User: What is the target?

Reply: It is the mitochondrial 10 kDa heat shock protein, the co-chaperonin of Hsp60.

User: The binder is an antibody Fv, numbered sequentially along each chain.

Target sequence: IKFLPLFDRVLVERFTAETVTKGGIMLPEKSQGKVLQATVVAVGPGSVTQKGEIHPVSVKVGEKVLLPEYGGTKVILDDKDYFLFRDADILGKYVE

Starting binder: VH: QVQLQQSDAELVKPGASVKISCKASGYTLPFFLMHWVKQKPEQGLEWIGYIAVYNGDTKYNEKFKGKATLTADKSSSTAYMQLNSLTSEDSAVYFCKMFPQRYWGQGTTLTVSS VL: DIVMTQSQKFMSTSLGNRVSVTCKASQNVLAPLAWFQQKPGQSPKTLIYSASKRFSGVPDRFTGSGSGTDFTLTINNVQSEDLAEYFCQQLMMTPETFGGGTKLEIK

Where does it sit?

Reply: The heavy chain covers target strand residues T39, V41 and A42 and loop residues such as L4 and V61. The light chain meets target F15, T16, K64, Y94 and E96. Every structure and outcome here is a computational prediction, with no assay behind it. Each round is compared with the template, the best design so far.

User: The first round is light-chain A31G+T94L. A31 rests against target F15, and T94 hydrogen-bonds to target E96. Does this help or harm binding?

Reply: It harms predicted binding badly. No reliable pose emerges, so neither substitution can be singled out.

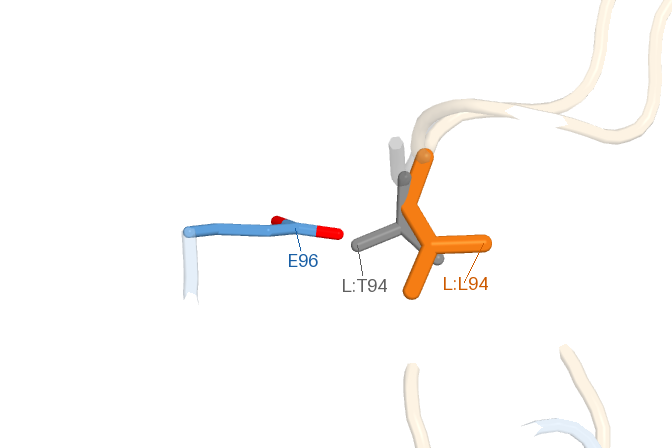
Light-chain T94L beside target E96, with the old side chain gray, the new one orange and the target blue. The close-ups each come from a single predicted structure, whose polar contacts are dashed; only those that persist from model to model count as bonds in the text.

User: Next is heavy-chain R102H with light-chain M92Y. R102 forms a salt bridge with target E13, near the like-charged target K80, and M92 lies against target F15, K64 and Y94. Does binding improve?

Reply: No, predicted binding declines steeply, and the pose is uncertain. Histidine is shorter and mostly uncharged, so it may lose the bridge, while tyrosine may fit less easily than flexible methionine.

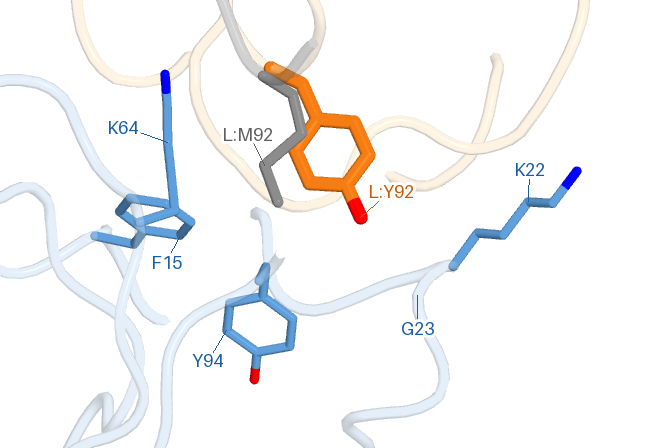
Light-chain M92Y among target F15, K64 and Y94.

User: Heavy-chain F31 touches target L4 and A42, heavy-chain L33 touches target V61, and heavy-chain F99 covers target T39, V41 and V61. What does F31L+L33M+F99T do to affinity?

Reply: It greatly reduces predicted affinity, leaving no dependable pose. Small, polar threonine may cover the valines poorly, but the three effects cannot be separated.

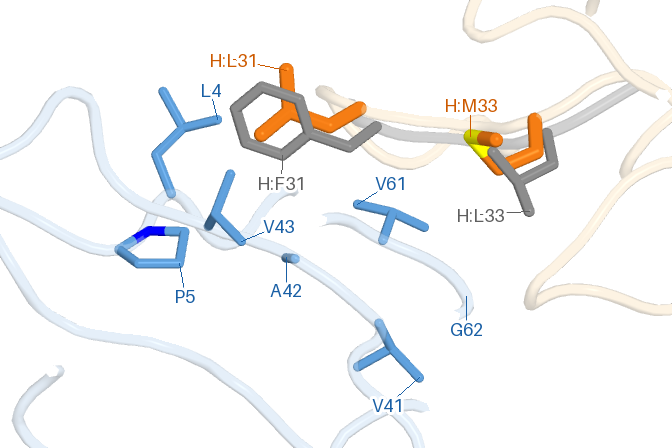
Heavy-chain F31L+L33M, overlaid on the template's pose, near target L4, A42 and V61.

User: Now heavy-chain R102H joins light-chain P32E+M92L. R102 pairs with target E13, while P32 and M92 both contact target F15. Help or harm?

Reply: Harm, by a wide predicted margin, and the binder cannot be placed with confidence. Besides risking the salt bridge, this puts a charge beside a nonpolar ring, which is probably costly.

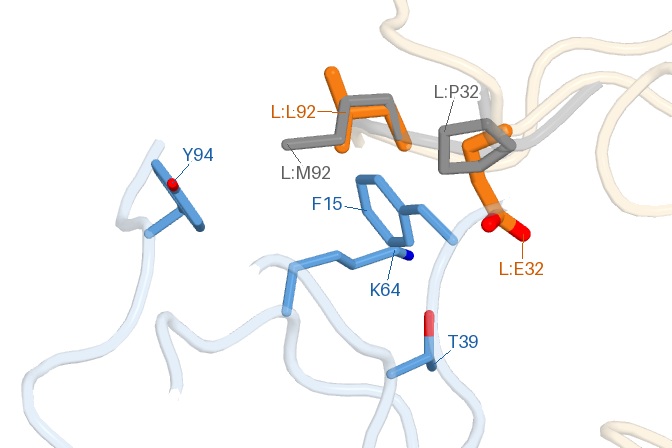
Light-chain P32E+M92L, overlaid on the template's pose, near target F15, K64 and Y94.

User: Heavy-chain F31M+F99L replaces the rings lying on target L4 and A42 and on target T39, V41 and V61. Is binding better than the template's?

Reply: No, it is predicted to be far worse, with no trustworthy pose. Both replacements are hydrophobic, so shape presumably matters at one position at least.

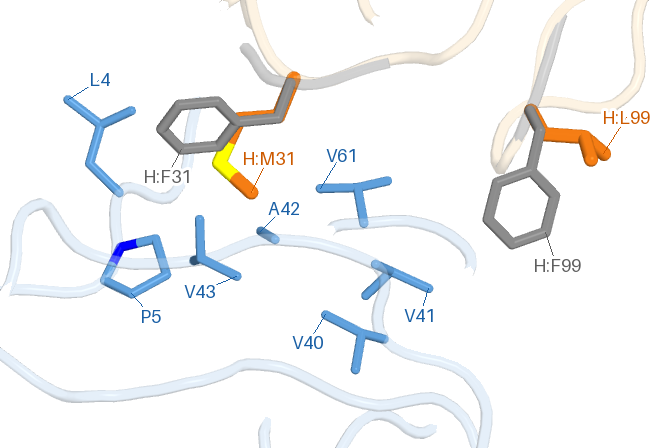
Heavy-chain F31M+F99L, overlaid on the template's pose, near target L4, V41 and V61.

User: What happens to affinity with heavy-chain T28V+L33Y+R102N? T28 hydrogen-bonds to target D78, L33 touches target V61, and R102 pairs with target E13.

Reply: Computed affinity falls sharply, and no clear pose forms. Valine lacks the hydroxyl, asparagine lacks the charge and tyrosine adds bulk, so any of them could be responsible.

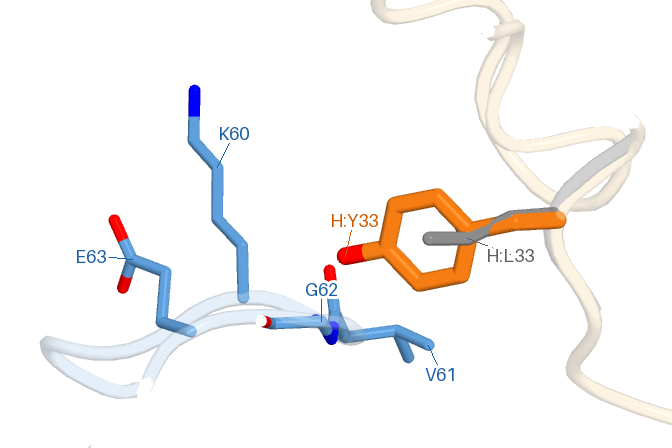
Heavy-chain L33Y, overlaid on the template's pose, beside target K60 and V61.

User: Light-chain P32 sits on target F15, and light-chain L91 makes a backbone hydrogen bond to target K64. Does P32V+L91Q help or harm?

Reply: It helps predicted binding, and this becomes the template. V32 keeps F15 and also reaches K64, while Q91 retains the backbone bond. Farther away, heavy-chain T28 gains a backbone-to-backbone hydrogen bond with target F3 and touches target L77, and heavy-chain L29 settles against F3. The whole Fv may be seated better, though neither substitution can take sole credit.

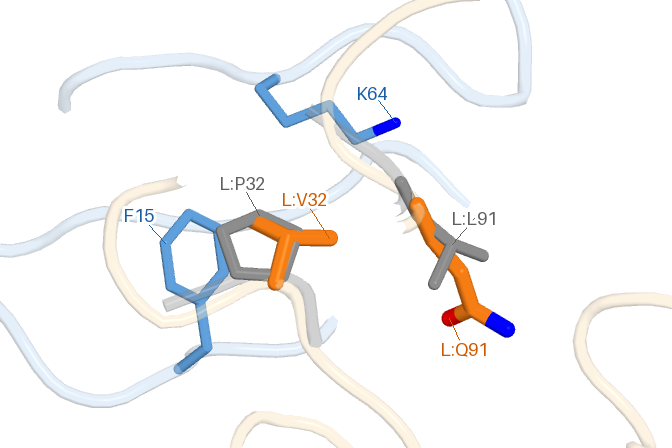
Light-chain P32V+L91Q beside target F15 and K64.

User: Next comes heavy-chain L29G with light-chain L30T+F55Y. L29 nestles among target F3, L11, V41, L77 and Y82, L30 contacts target F15 and Y94, and F55 grazes target K80. Does binding improve?

Reply: No, modelled binding declines heavily, without a credible pose. Glycine would leave the hydrophobic cluster around L29 unfilled, a plausible cause, although threonine also offers less nonpolar surface than leucine.

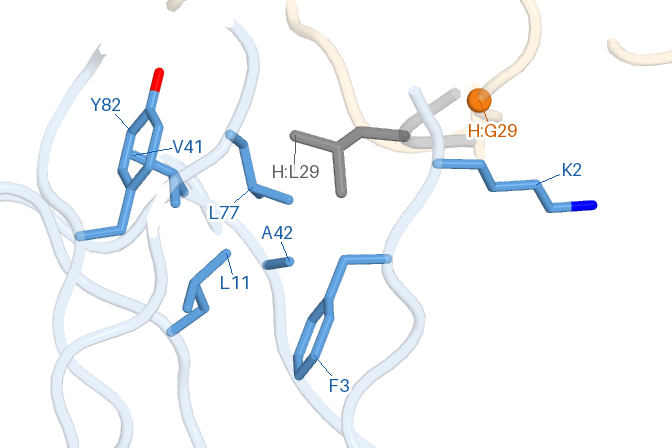
Heavy-chain L29G amid target F3, L11, V41, L77 and Y82.

User: On this template, light-chain A31 still touches target F15, and light-chain T94 still bonds to target E96. What does A31G+T94L do to affinity here?

Reply: Again it greatly reduces predicted affinity, and the pose is unresolved. Glycine may loosen its loop and lose the F15 contact, but the two substitutions remain entangled.

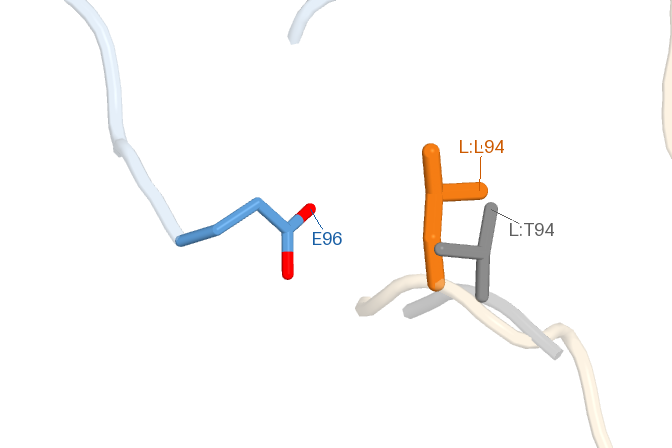
Light-chain T94L next to target E96.

User: Does light-chain Y49N+K53Y+Q91G help or harm? Y49, in the framework, leans on target E13, K53 hydrogen-bonds to the backbone of target R14, and Q91 bonds through its own backbone to target K64.

Reply: It does severe predicted harm, with no convincing pose. Asparagine may be too small to cover E13, and tyrosine may not reproduce lysine's bond.

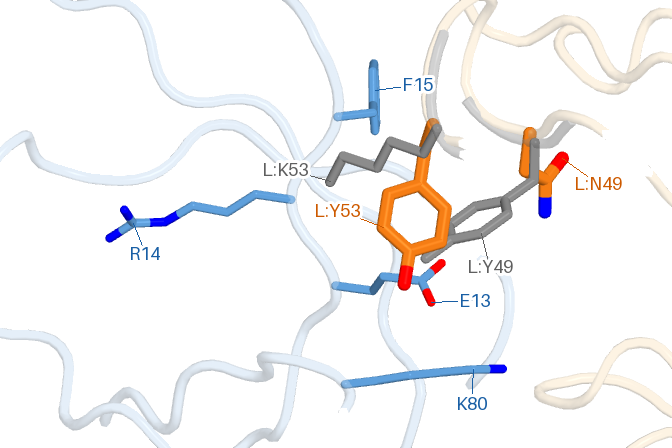
Light-chain Y49N+K53Y, overlaid on the template's pose, near target E13 and R14.

User: Heavy-chain L29M+F99M changes the leucine in the cluster around target F3 and L77, and the ring over target V41. Is binding improved?

Reply: No, it is expected to weaken greatly, and placement is unreliable. Methionine is nonpolar but unbranched and flexible, so it may fill one or both spaces poorly.

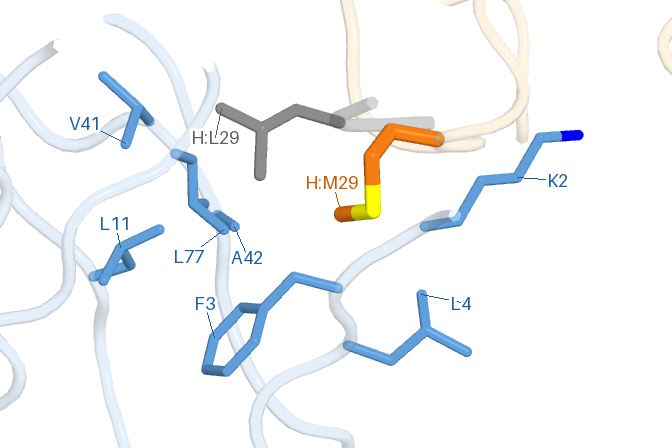
Heavy-chain L29M, overlaid on the template's pose, near target F3, L11 and L77.

User: What about affinity with heavy-chain F99W+R102K? F99 lies over target T39, V41 and V61, and R102 bridges to target E13.

Reply: Predicted affinity drops a long way, with no settled pose. Aromatic character and positive charge both survive, which suggests that ring size, arginine's reach or both matter.

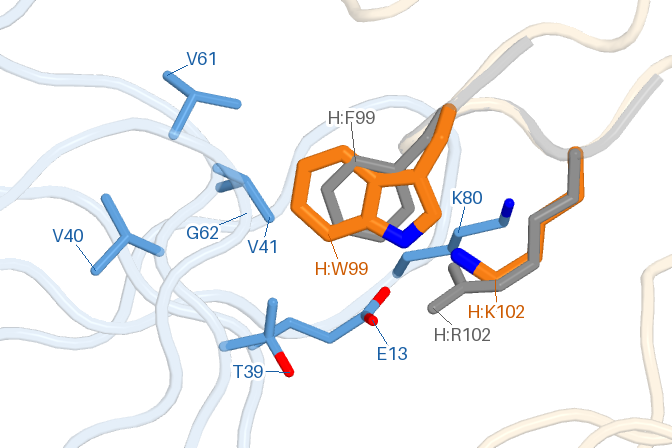
Heavy-chain F99W+R102K, overlaid on the template's pose, near target E13, T39 and V41.

User: Now heavy-chain F31Q joins light-chain F55H+T94L. F31 contacts target L4, A42 and V43, F55 skims target K80, and T94 bonds to target E96 through backbone and side chain. Help or harm?

Reply: It helps predicted binding greatly and becomes the template. Q31 keeps L4 and A42 and hydrogen-bonds to the backbone of V43, H55 still only skims K80, and L94 keeps just the backbone bond to E96. Heavy-chain Y54 gains target L4, and heavy-chain T28 shifts its packing from target L77 to D78. Heavy-chain F99 loses target V61, and light-chain L30 loses target F15.

Glutamine may suit this spot because it can both pack and satisfy an exposed backbone group, though its effect is not isolated. T94L is evidently tolerated here, which casts suspicion on its earlier partner, A31G.

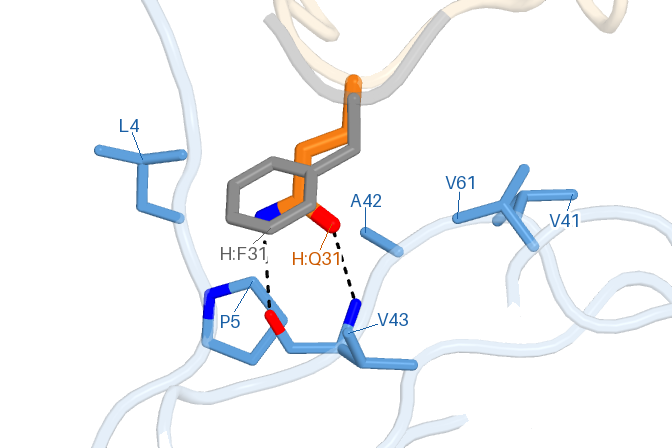
Heavy-chain F31Q beside target L4, A42 and V43.

User: Next is heavy-chain L29E with light-chain H55I. L29 now contacts target F3, L77 and Y82, and H55 brushes target K80. Does binding improve?

Reply: No, predicted binding declines markedly. E29 leaves the cluster for target K2, and neighboring T28 loses its bonds to target F3 and D78. I55 remains peripheral, so the likelier cause is a charge ill suited to the hydrophobic cluster. Regaining the heavy-chain F99 and light-chain L30 contacts does not compensate.

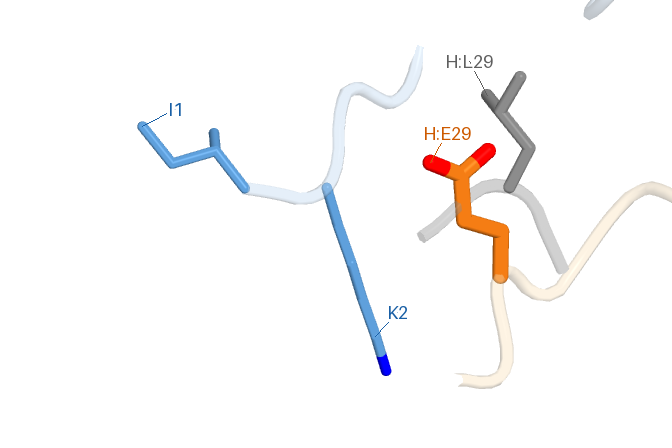
Heavy-chain L29E near target I1 and K2, with the old binder overlaid on the new pose.

User: Light-chain Y49 rests on target E13, while light-chain S50 and S52 only graze the target around T16. What does Y49L+S50G+S52D do to affinity?

Reply: It reduces predicted affinity. L49 has no stable contact, G50 just brushes T16, and D52 presses against it. Heavy-chain Q101 gains a hydrogen bond to target D78, but heavy-chain T28, L29 and P30 lose packing on target D78, F3 and K2, respectively. Losing the tyrosine may let the Fv shift.

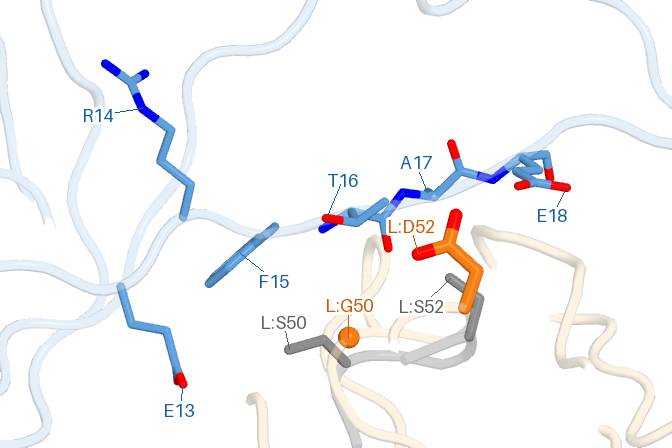
Light-chain S50G+S52D along target E13 to E18.

User: Does heavy-chain D57L with light-chain A31R+L94S help or harm? D57 forms a salt bridge with target K60, A31 now lightly touches target F15 and T16, and L94 keeps its backbone bond to target E96.

Reply: It harms modelled binding. R31 hydrogen-bonds to target T16 and A17 and reaches target E18, S94 keeps the backbone bond, and heavy-chain K59 pairs with E96. However, L57 merely rests against K60, heavy-chain Y54 leaves target L4, and light-chain K53 loses its bond to target R14. These losses, particularly the salt bridge, may outweigh the gains.

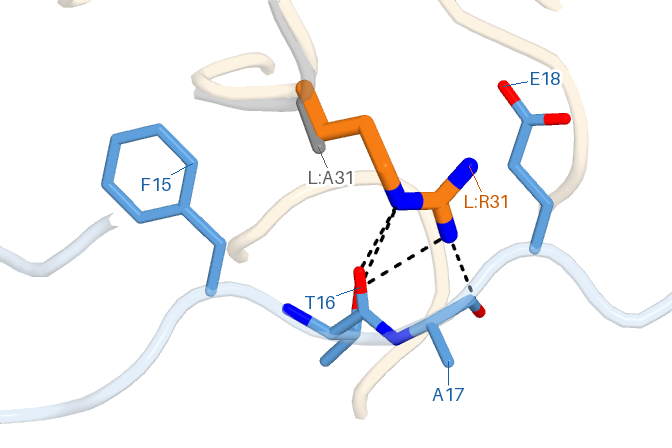
Light-chain A31R beside target F15, T16, A17 and E18.

User: Heavy-chain F99 now covers target T39 and V41, and heavy-chain R102 still pairs with target E13. Does F99L+R102K improve binding?

Reply: No, predicted binding deteriorates greatly, and no firm pose is found. Each substitution has already appeared in a much weaker variant, so both are suspect, but neither is tested alone.

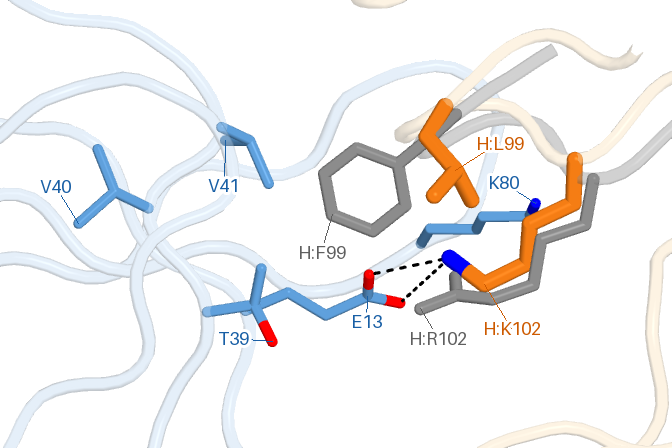
Heavy-chain F99L+R102K near target E13, T39 and V41.

User: Which design is best overall?

Reply: The one carrying heavy-chain F31Q and light-chain P32V+F55H+L91Q+T94L. It is predicted to bind far better than the starting design, with a confidently modelled interface.

Final binder: VH: QVQLQQSDAELVKPGASVKISCKASGYTLPQFLMHWVKQKPEQGLEWIGYIAVYNGDTKYNEKFKGKATLTADKSSSTAYMQLNSLTSEDSAVYFCKMFPQRYWGQGTTLTVSS VL: DIVMTQSQKFMSTSLGNRVSVTCKASQNVLAVLAWFQQKPGQSPKTLIYSASKRHSGVPDRFTGSGSGTDFTLTINNVQSEDLAEYFCQQQMMLPETFGGGTKLEIK

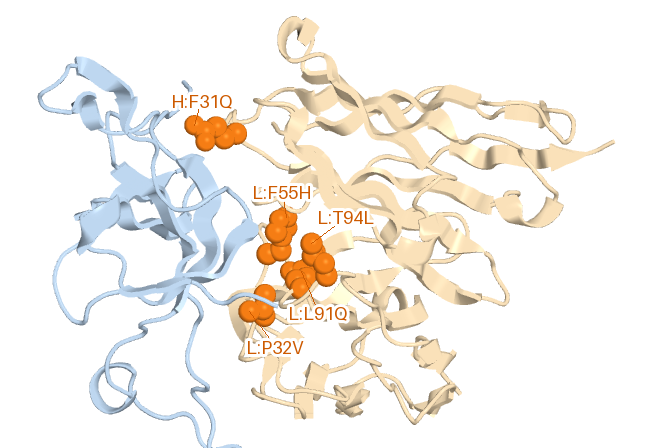
The whole final complex, with the target pale blue, the binder pale orange and side chains that differ from the start as orange spheres.

User: So what does this target want from a binder?

Reply: On the heavy chain, the predictions favor leucine at 29 against target F3, L77 and Y82, with T28 bonding to target F3 and D78. They favor glutamine at 31, packing on target L4 while bonding to the V43 backbone, and phenylalanine at 99 over target T39 and V41. Charged partners complete this side: R102 for target E13 and D57 for target K60.

On the light chain, they favor compact, nonpolar V32 on target F15, Y49 against target E13, K53 bonding to the target R14 backbone, and M92 on target K64 and Y94. Positions 91 and 94 bond to target K64 and E96 through their backbones, which seems to leave their side chains more freedom.

The predictions argue against charge or glycine at heavy-chain 29, glycine at light-chain 31, and even conservative replacements of heavy-chain L29, F99 or R102. They also discourage giving up established contacts for new ones at the rim. Every round combines substitutions, so each preference for a single position remains an inference.